The surface the binder covers is a patch near the end of the target's chain, where a strand rich in charged side chains lies beside several loops. The target is a bacterial acyltransferase, and the stretch shown may be one domain of it.

Target sequence: MWRGLFINWLASSPLLVNPVRASLMRLYGIRTTTNGIRPGCYFAGRDVVIGADTFVNYRCFFDGSAPIRIGKKCGIGMEVLFCTSTHIMGSATERAGHVNPQPITVGDGCWIGARSVILPGVTIGDGCVIGAGAVVNKDCAPNGMYAGVPARRVKELPVED

The binder is a nanobody, a single antibody domain that reaches its target mainly through three loops, CDR1, CDR2 and CDR3.

Starting binder: EVQLQESGGGLVQAGGSLRLSCAASGRTLSIYRMGWFRQAPGKEREFVAEIKWVSGSTYYADSVKGRFTISRDNAKNTVYLQMNSLKPEDTAVYYCAAEDHDSDDFNYWGQGTQVTVSS

Numbering simply counts along each chain as shown. On the target, the strand residues are Y146 and R152 to E156, and the loops supply T123, G125, K138 to A141 and A151. K138, R152, R153 and K155 bring positive charge, D139 and E156 negative charge, and T123, A141 and Y146 less charged ground between them. Everything below, structures and verdicts alike, was computed and not measured, so whether any of these designs binds is unknown. The starting binder had no clearly predicted way of sitting on this patch.

The first candidate carried one substitution in CDR1, L29S. It left the binder, by prediction, a stronger binder, and it was carried forward. No dependable contact could be read for L29 beforehand. Afterwards S29 made a hydrogen bond to the target's E156. A likely reason is polarity: serine can hydrogen-bond to an acidic side chain, and leucine's cannot.

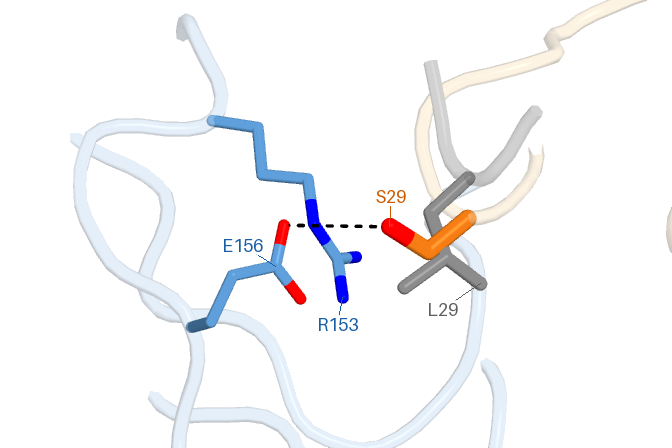
L29S in close-up, with the old side chain gray, the new one orange, and the target's R153 and E156 blue. Throughout, dashed lines are the polar contacts of just the one model drawn; some don't hold up in repeat predictions, and the text doesn't count them.

The next candidate paired V54I in CDR2 with H101D in CDR3. Note on V54I with H101D: predicted binding went far down, and the working design was kept. In that design V54 packed against the target's T123, D139 and A141. H101 packed on K138, Y146 and R152, while its backbone hydrogen-bonded to K138. With both substitutions the model no longer settled on a pose, so no new contacts could explain the loss or divide the blame.

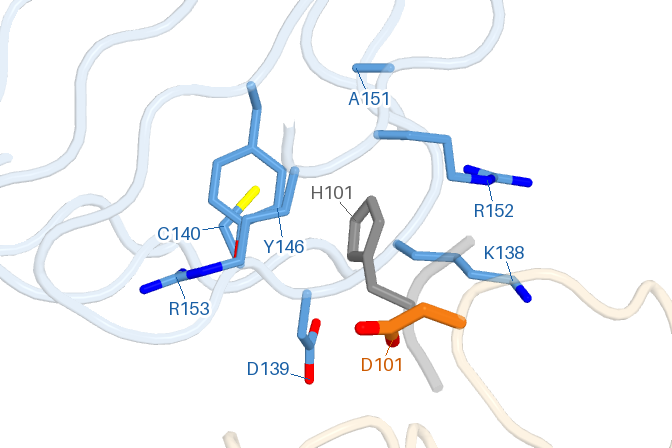
H101D in close-up, with the target's K138, Y146 and R152 among the residues drawn.

H101Y then tested the same CDR3 position alone. In this binder, H101Y sharply reduced predicted binding, so it was dropped. The histidine had been lying against K138, Y146 and R152, and the tyrosine version gave no reliable placement to compare. Tyrosine is aromatic too, but larger, and it may simply have been too bulky for the space that histidine filled.

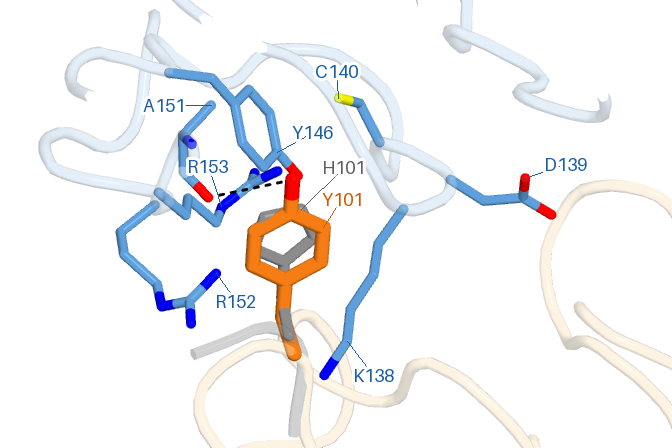
H101Y in close-up, with the target's K138, Y146 and R152 among the residues drawn.

The following candidate joined V54W in CDR2 to D104G in CDR3. Carrying V54W and D104G, the binder was probably a much weaker binder than the working design, which stood unchanged. V54 had nestled against T123, D139 and A141, whereas D104 had only grazed K138. Neither new residue could be placed with confidence. Tryptophan is far larger than valine and may not have fitted there, but the paired glycine leaves the cause open.

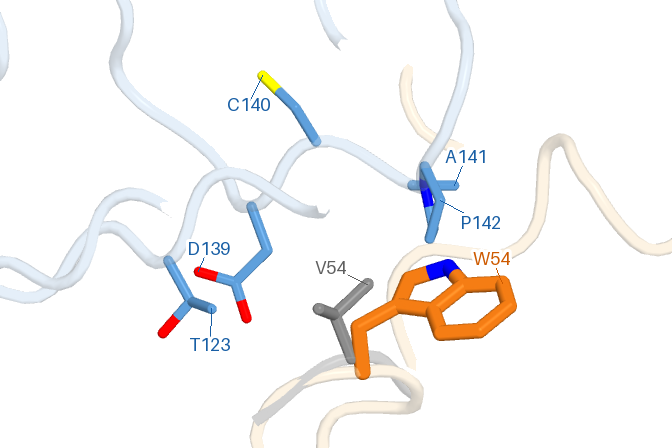
V54W in close-up, with the target's T123, D139 and A141 among the residues drawn.

H101D came back, this time with V54K in CDR2. The V54K and H101D change was predicted to hurt binding, though less severely than the previous pair, and it was not kept. The binder took a different pose. K54 held no lasting contact with the target, in place of valine's packing on T123, D139 and A141. D101 made only slight contact with K138, where histidine had packed on three residues and bonded through its backbone. Aspartate's smaller side chain may have reached less of the surface, but the two effects cannot be separated.

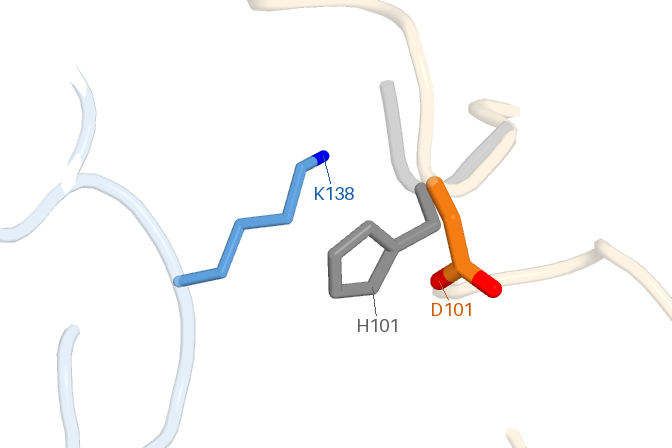
H101D in close-up, with the old binder laid onto the new pose and the target's K138 drawn.

Another pair followed, K52R in CDR2 and H101E in CDR3. K52R with H101E left the binder, by prediction, a far weaker binder, and the working design held. K52 had offered little, just a light touch on G121 and D139. H101 had supplied packing on K138, Y146 and R152 and a backbone hydrogen bond to K138. The new version had no trustworthy pose, so the contacts could not show which substitution mattered.

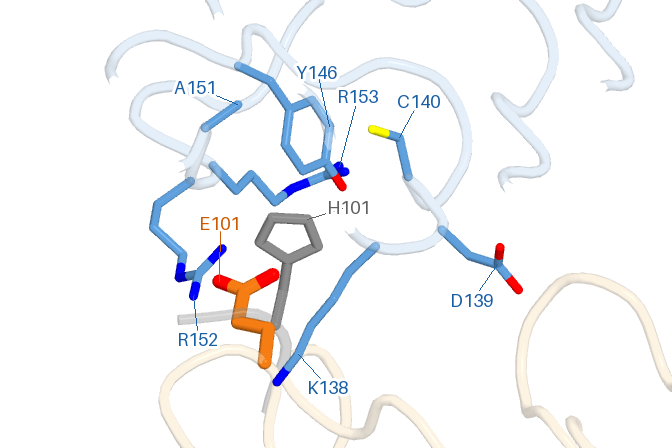
H101E in close-up, with the target's K138, Y146 and R152 among the residues drawn.

The next candidate combined S30Y in CDR1 with D102N in CDR3. Note on S30Y with D102N: predicted binding went up, and both were carried forward. S30 had scarcely met R153, while Y30 packed on it. N102 kept what D102 had: packing on R152, a backbone hydrogen bond to R152, and a side-chain hydrogen bond to the backbone of R153. H101 also gained a side-chain hydrogen bond to the backbone of D139. Tyrosine's broad aromatic ring probably suits arginine better than a small serine, but the pair was not separated here.

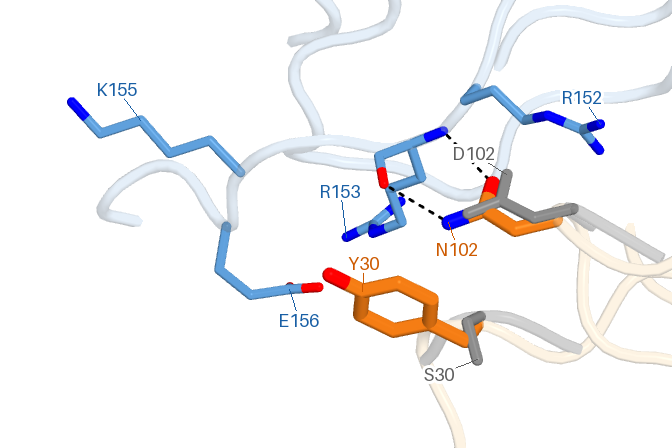
S30Y and D102N in close-up, with the target's R152, R153, K155 and E156 drawn.

K52R and H101E were then tried again, now on the updated working design. In this binder, K52R with H101E sharply reduced predicted binding, and neither was kept. This time a pose could be read. R52 formed a salt bridge with D139, which K52 had only brushed. E101 kept the backbone bond to K138, packed on Y146 and hydrogen-bonded to it, and bonded to the backbone of A141. It gave up histidine's packing on K138 and R152 and its bond to the backbone of D139. In CDR1, a hydrogen bond to E156 passed from S29 to Y30. Several contacts were gained, so the contacts alone do not account for so large a drop.

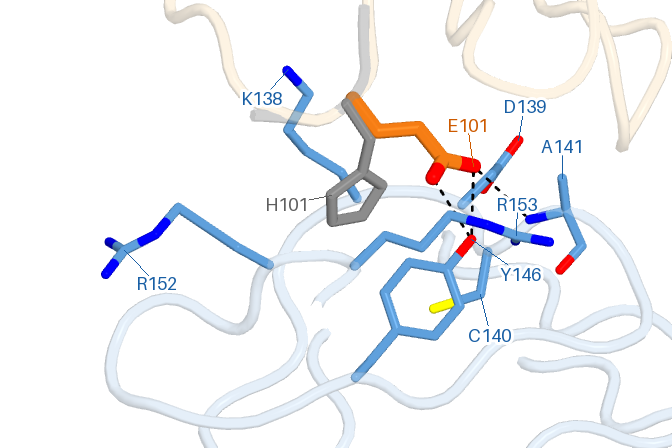
H101E in close-up, with the target's K138, D139, A141 and Y146 among the residues drawn.

The next candidate set Y30M in CDR1 beside S55G in CDR2. Carrying Y30M and S55G, the binder was probably a much weaker binder than the working design, which was retained. M30 still packed on R153, as Y30 had. S55 had hydrogen-bonded to D139 and made a second hydrogen bond to it through its backbone, whereas G55 only skimmed T123 and D139. Glycine has no side chain to offer a hydrogen bond, which may explain part of the loss, though the pair leaves that unproven.

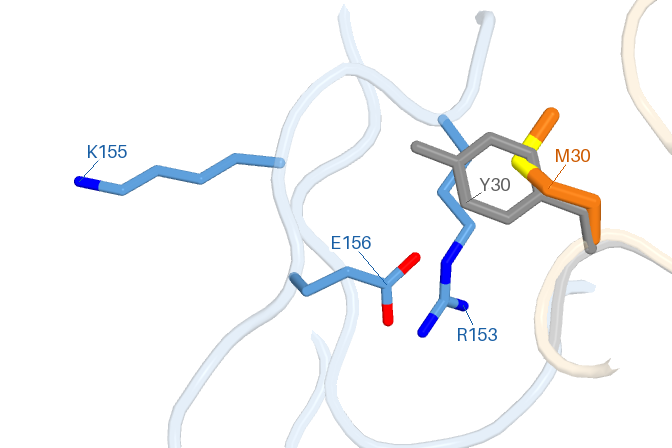
Y30M in close-up, with the target's R153, K155 and E156 drawn.

Y30K tested that CDR1 position by itself. The Y30K change was predicted to hurt binding, and tyrosine stayed. Y30 had packed on R153, while K30 made only faint contact with R153 and E156. Lysine and arginine are both positively charged, so repulsion probably made lysine a poor neighbor for R153, despite the acidic E156 nearby.

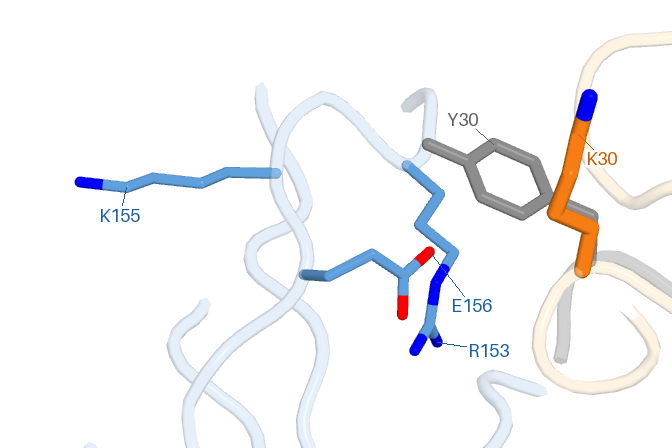
Y30K in close-up, with the target's R153, K155 and E156 drawn.

Y32L came next, also a lone substitution in CDR1. Y32L left the binder, by prediction, a far weaker binder, and it was set aside. Y32 had packed on K138 and D139. With leucine the predicted pose became unreliable, leaving no replacement contacts to read. Leucine lacks both the aromatic ring and the polar hydroxyl of tyrosine, and so was probably a poorer match for two charged residues.

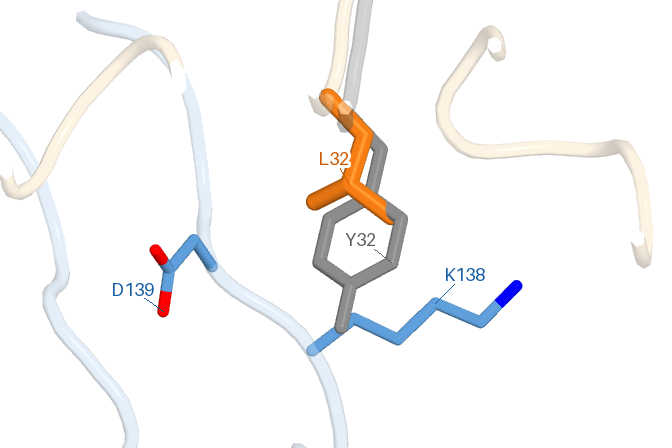
Y32L in close-up, with the target's K138 and D139 drawn.

The following candidate brought together W53L in CDR2 and S103Y in CDR3. Note on W53L with S103Y: predicted binding went up, and both joined the working design. Neither W53 nor L53 held a steady contact with the target. Residue 103 hydrogen-bonded to K138 through its backbone both before and after, so the new side chain added no recorded contact. The visible gain was next door, where D104 formed a salt bridge with R152. Those opposite charges may account for the improvement, but the contacts do not show which substitution brought it about.

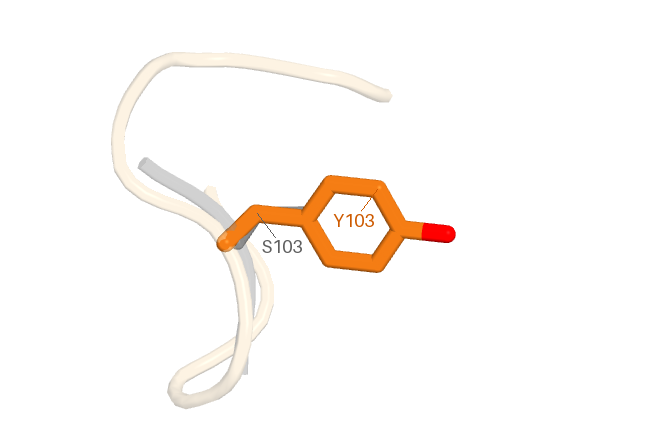
S103Y in close-up, with no target residue close enough to be drawn.

S29F returned to the CDR1 position next to Y30. In this binder, S29F reduced predicted binding, so serine was kept. S29 had hydrogen-bonded to E156, and F29 only lightly touched A141, R153 and E156. Phenylalanine's side chain cannot form that hydrogen bond, and its extra size evidently bought no firm packing in exchange.

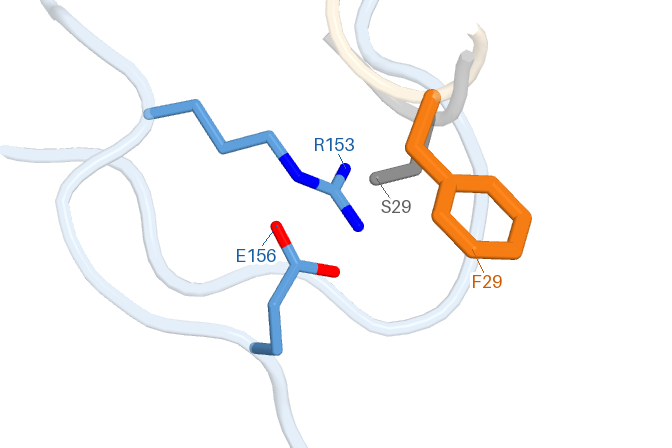
S29F in close-up, with the target's R153 and E156 drawn.

Another candidate combined Y32D in CDR1 with E99Q in CDR3. Carrying Y32D and E99Q, the binder was probably a much weaker binder than the working design, which did not change. Y32 had packed on K138 and D139, and E99 had made a salt bridge with K138. After the substitutions no pose could be trusted. Glutamine has no charge with which to keep that salt bridge, and aspartate lacks tyrosine's ring; either loss could have contributed.

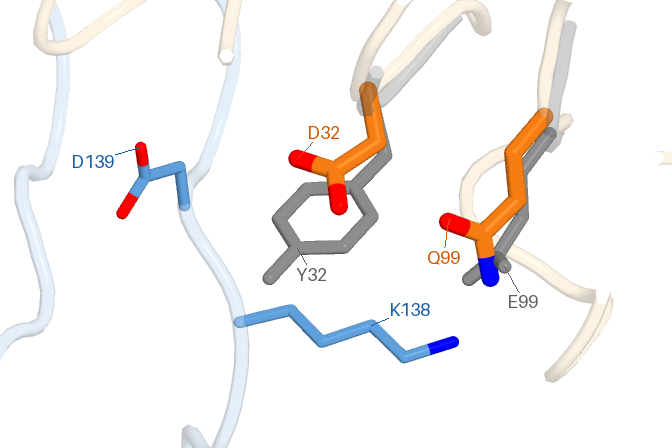
Y32D and E99Q in close-up, with the target's K138 and D139 drawn.

N102D was next paired with Y103S, both in CDR3, restoring the starting residues at those positions. The N102D and Y103S change was predicted to hurt binding badly, and it was rejected. D102 still packed on R152 but lost the side-chain hydrogen bond to the backbone of R153. S103 kept its backbone bond to K138. Elsewhere, S55 lost its backbone bond to D139, H101 its packing on R152 and D104 its salt bridge with R152, while V54 gained packing on C140. The losses outnumber the gain, but the pair does not say which substitution caused them.

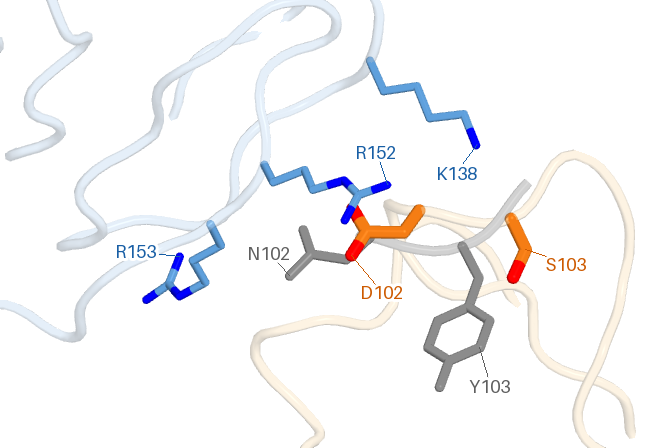
N102D and Y103S in close-up, with the target's K138, R152 and R153 drawn.

N102D appeared again, now with L53W in CDR2. L53W with N102D left the binder, by prediction, a far weaker binder, and the working design remained. Neither L53 nor W53 kept a steady hold on the target. D102 again packed on R152 without the bond to the backbone of R153. Packing by H101 and the salt bridge from D104, both to R152, also disappeared, although Y30 gained a hydrogen bond to the backbone of R153. The recorded losses lay in CDR3, yet tryptophan's part remained untested.

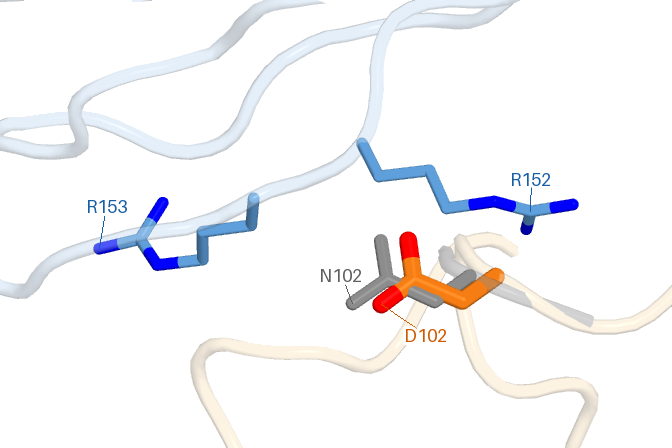
N102D in close-up, with the target's R152 and R153 drawn.

N102D was finally examined alone. Note on N102D: predicted binding went far down, and asparagine stayed. D102 packed on R152 and even formed a salt bridge with it, but the bond to the backbone of R153 was gone. H101 no longer packed on R152, S55 lost its backbone bond to D139, and D104 switched its salt bridge from R152 to K138. New contacts from Y30 to the backbone of R153 and from V54 to C140 did not make up for this. A second negative charge so near D104 may have disturbed its pairing with R152.

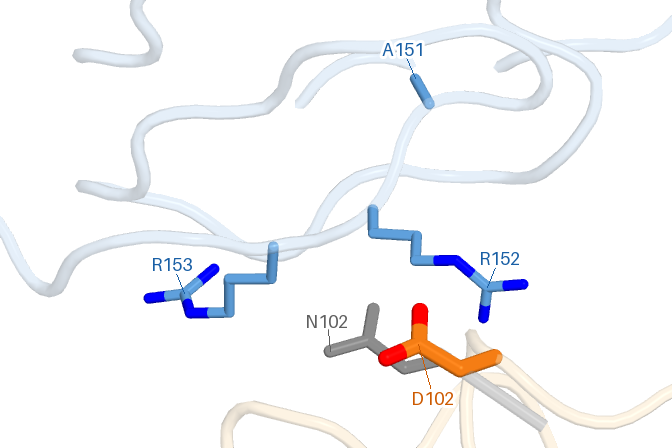
N102D in close-up, with the target's A151, R152 and R153 drawn.

The best design overall was therefore the one reached with W53L and S103Y. It carried L29S, S30Y, W53L, D102N and S103Y, and was predicted to be a far stronger binder than the start, with a confidently modelled interface.

Final binder: EVQLQESGGGLVQAGGSLRLSCAASGRTSYIYRMGWFRQAPGKEREFVAEIKLVSGSTYYADSVKGRFTISRDNAKNTVYLQMNSLKPEDTAVYYCAAEDHNYDDFNYWGQGTQVTVSS

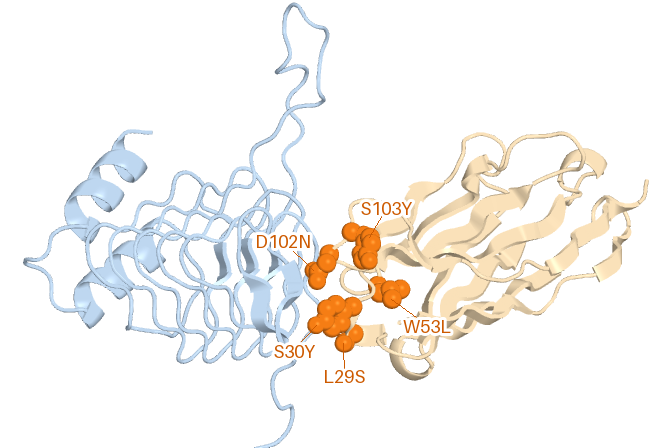
The whole final complex, with the target pale blue, the binder pale orange, and the side chains that differ from the start shown as orange spheres.

What the predictions favored on this target was a polar and aromatic CDR1, a close-fitting CDR2 and a CDR3 with carefully placed charges. At 29, small, polar serine facing E156 did better than leucine or phenylalanine. At 30, tyrosine against R153 was favored over lysine; methionine also fared badly, but only alongside S55G. At 32, tyrosine over K138 and D139 was hard to replace: leucine alone failed by a wide margin, as did aspartate paired with E99Q.

In CDR2, V54 and S55 carried the contacts with T123, D139 and A141. Isoleucine, tryptophan and lysine at 54, and glycine at 55, all appeared in weaker designs, but always with a partner, so the advice to keep valine and serine is tentative. Residue 53 made no steady contact, and its best choice is unsettled.

In CDR3, H101 was the anchor on K138, Y146 and R152. Tyrosine failed there alone, and aspartate and glutamate failed in pairs. N102 was clearly preferred to aspartate in the later design, a warning that adding negative charge beside an arginine does not always help. E99 and D104 are worth keeping for their salt bridges with K138 and R152, although neither was tested alone. The predictions advise against bulk at 101, positive charge at 30, and the loss of tyrosine at 32.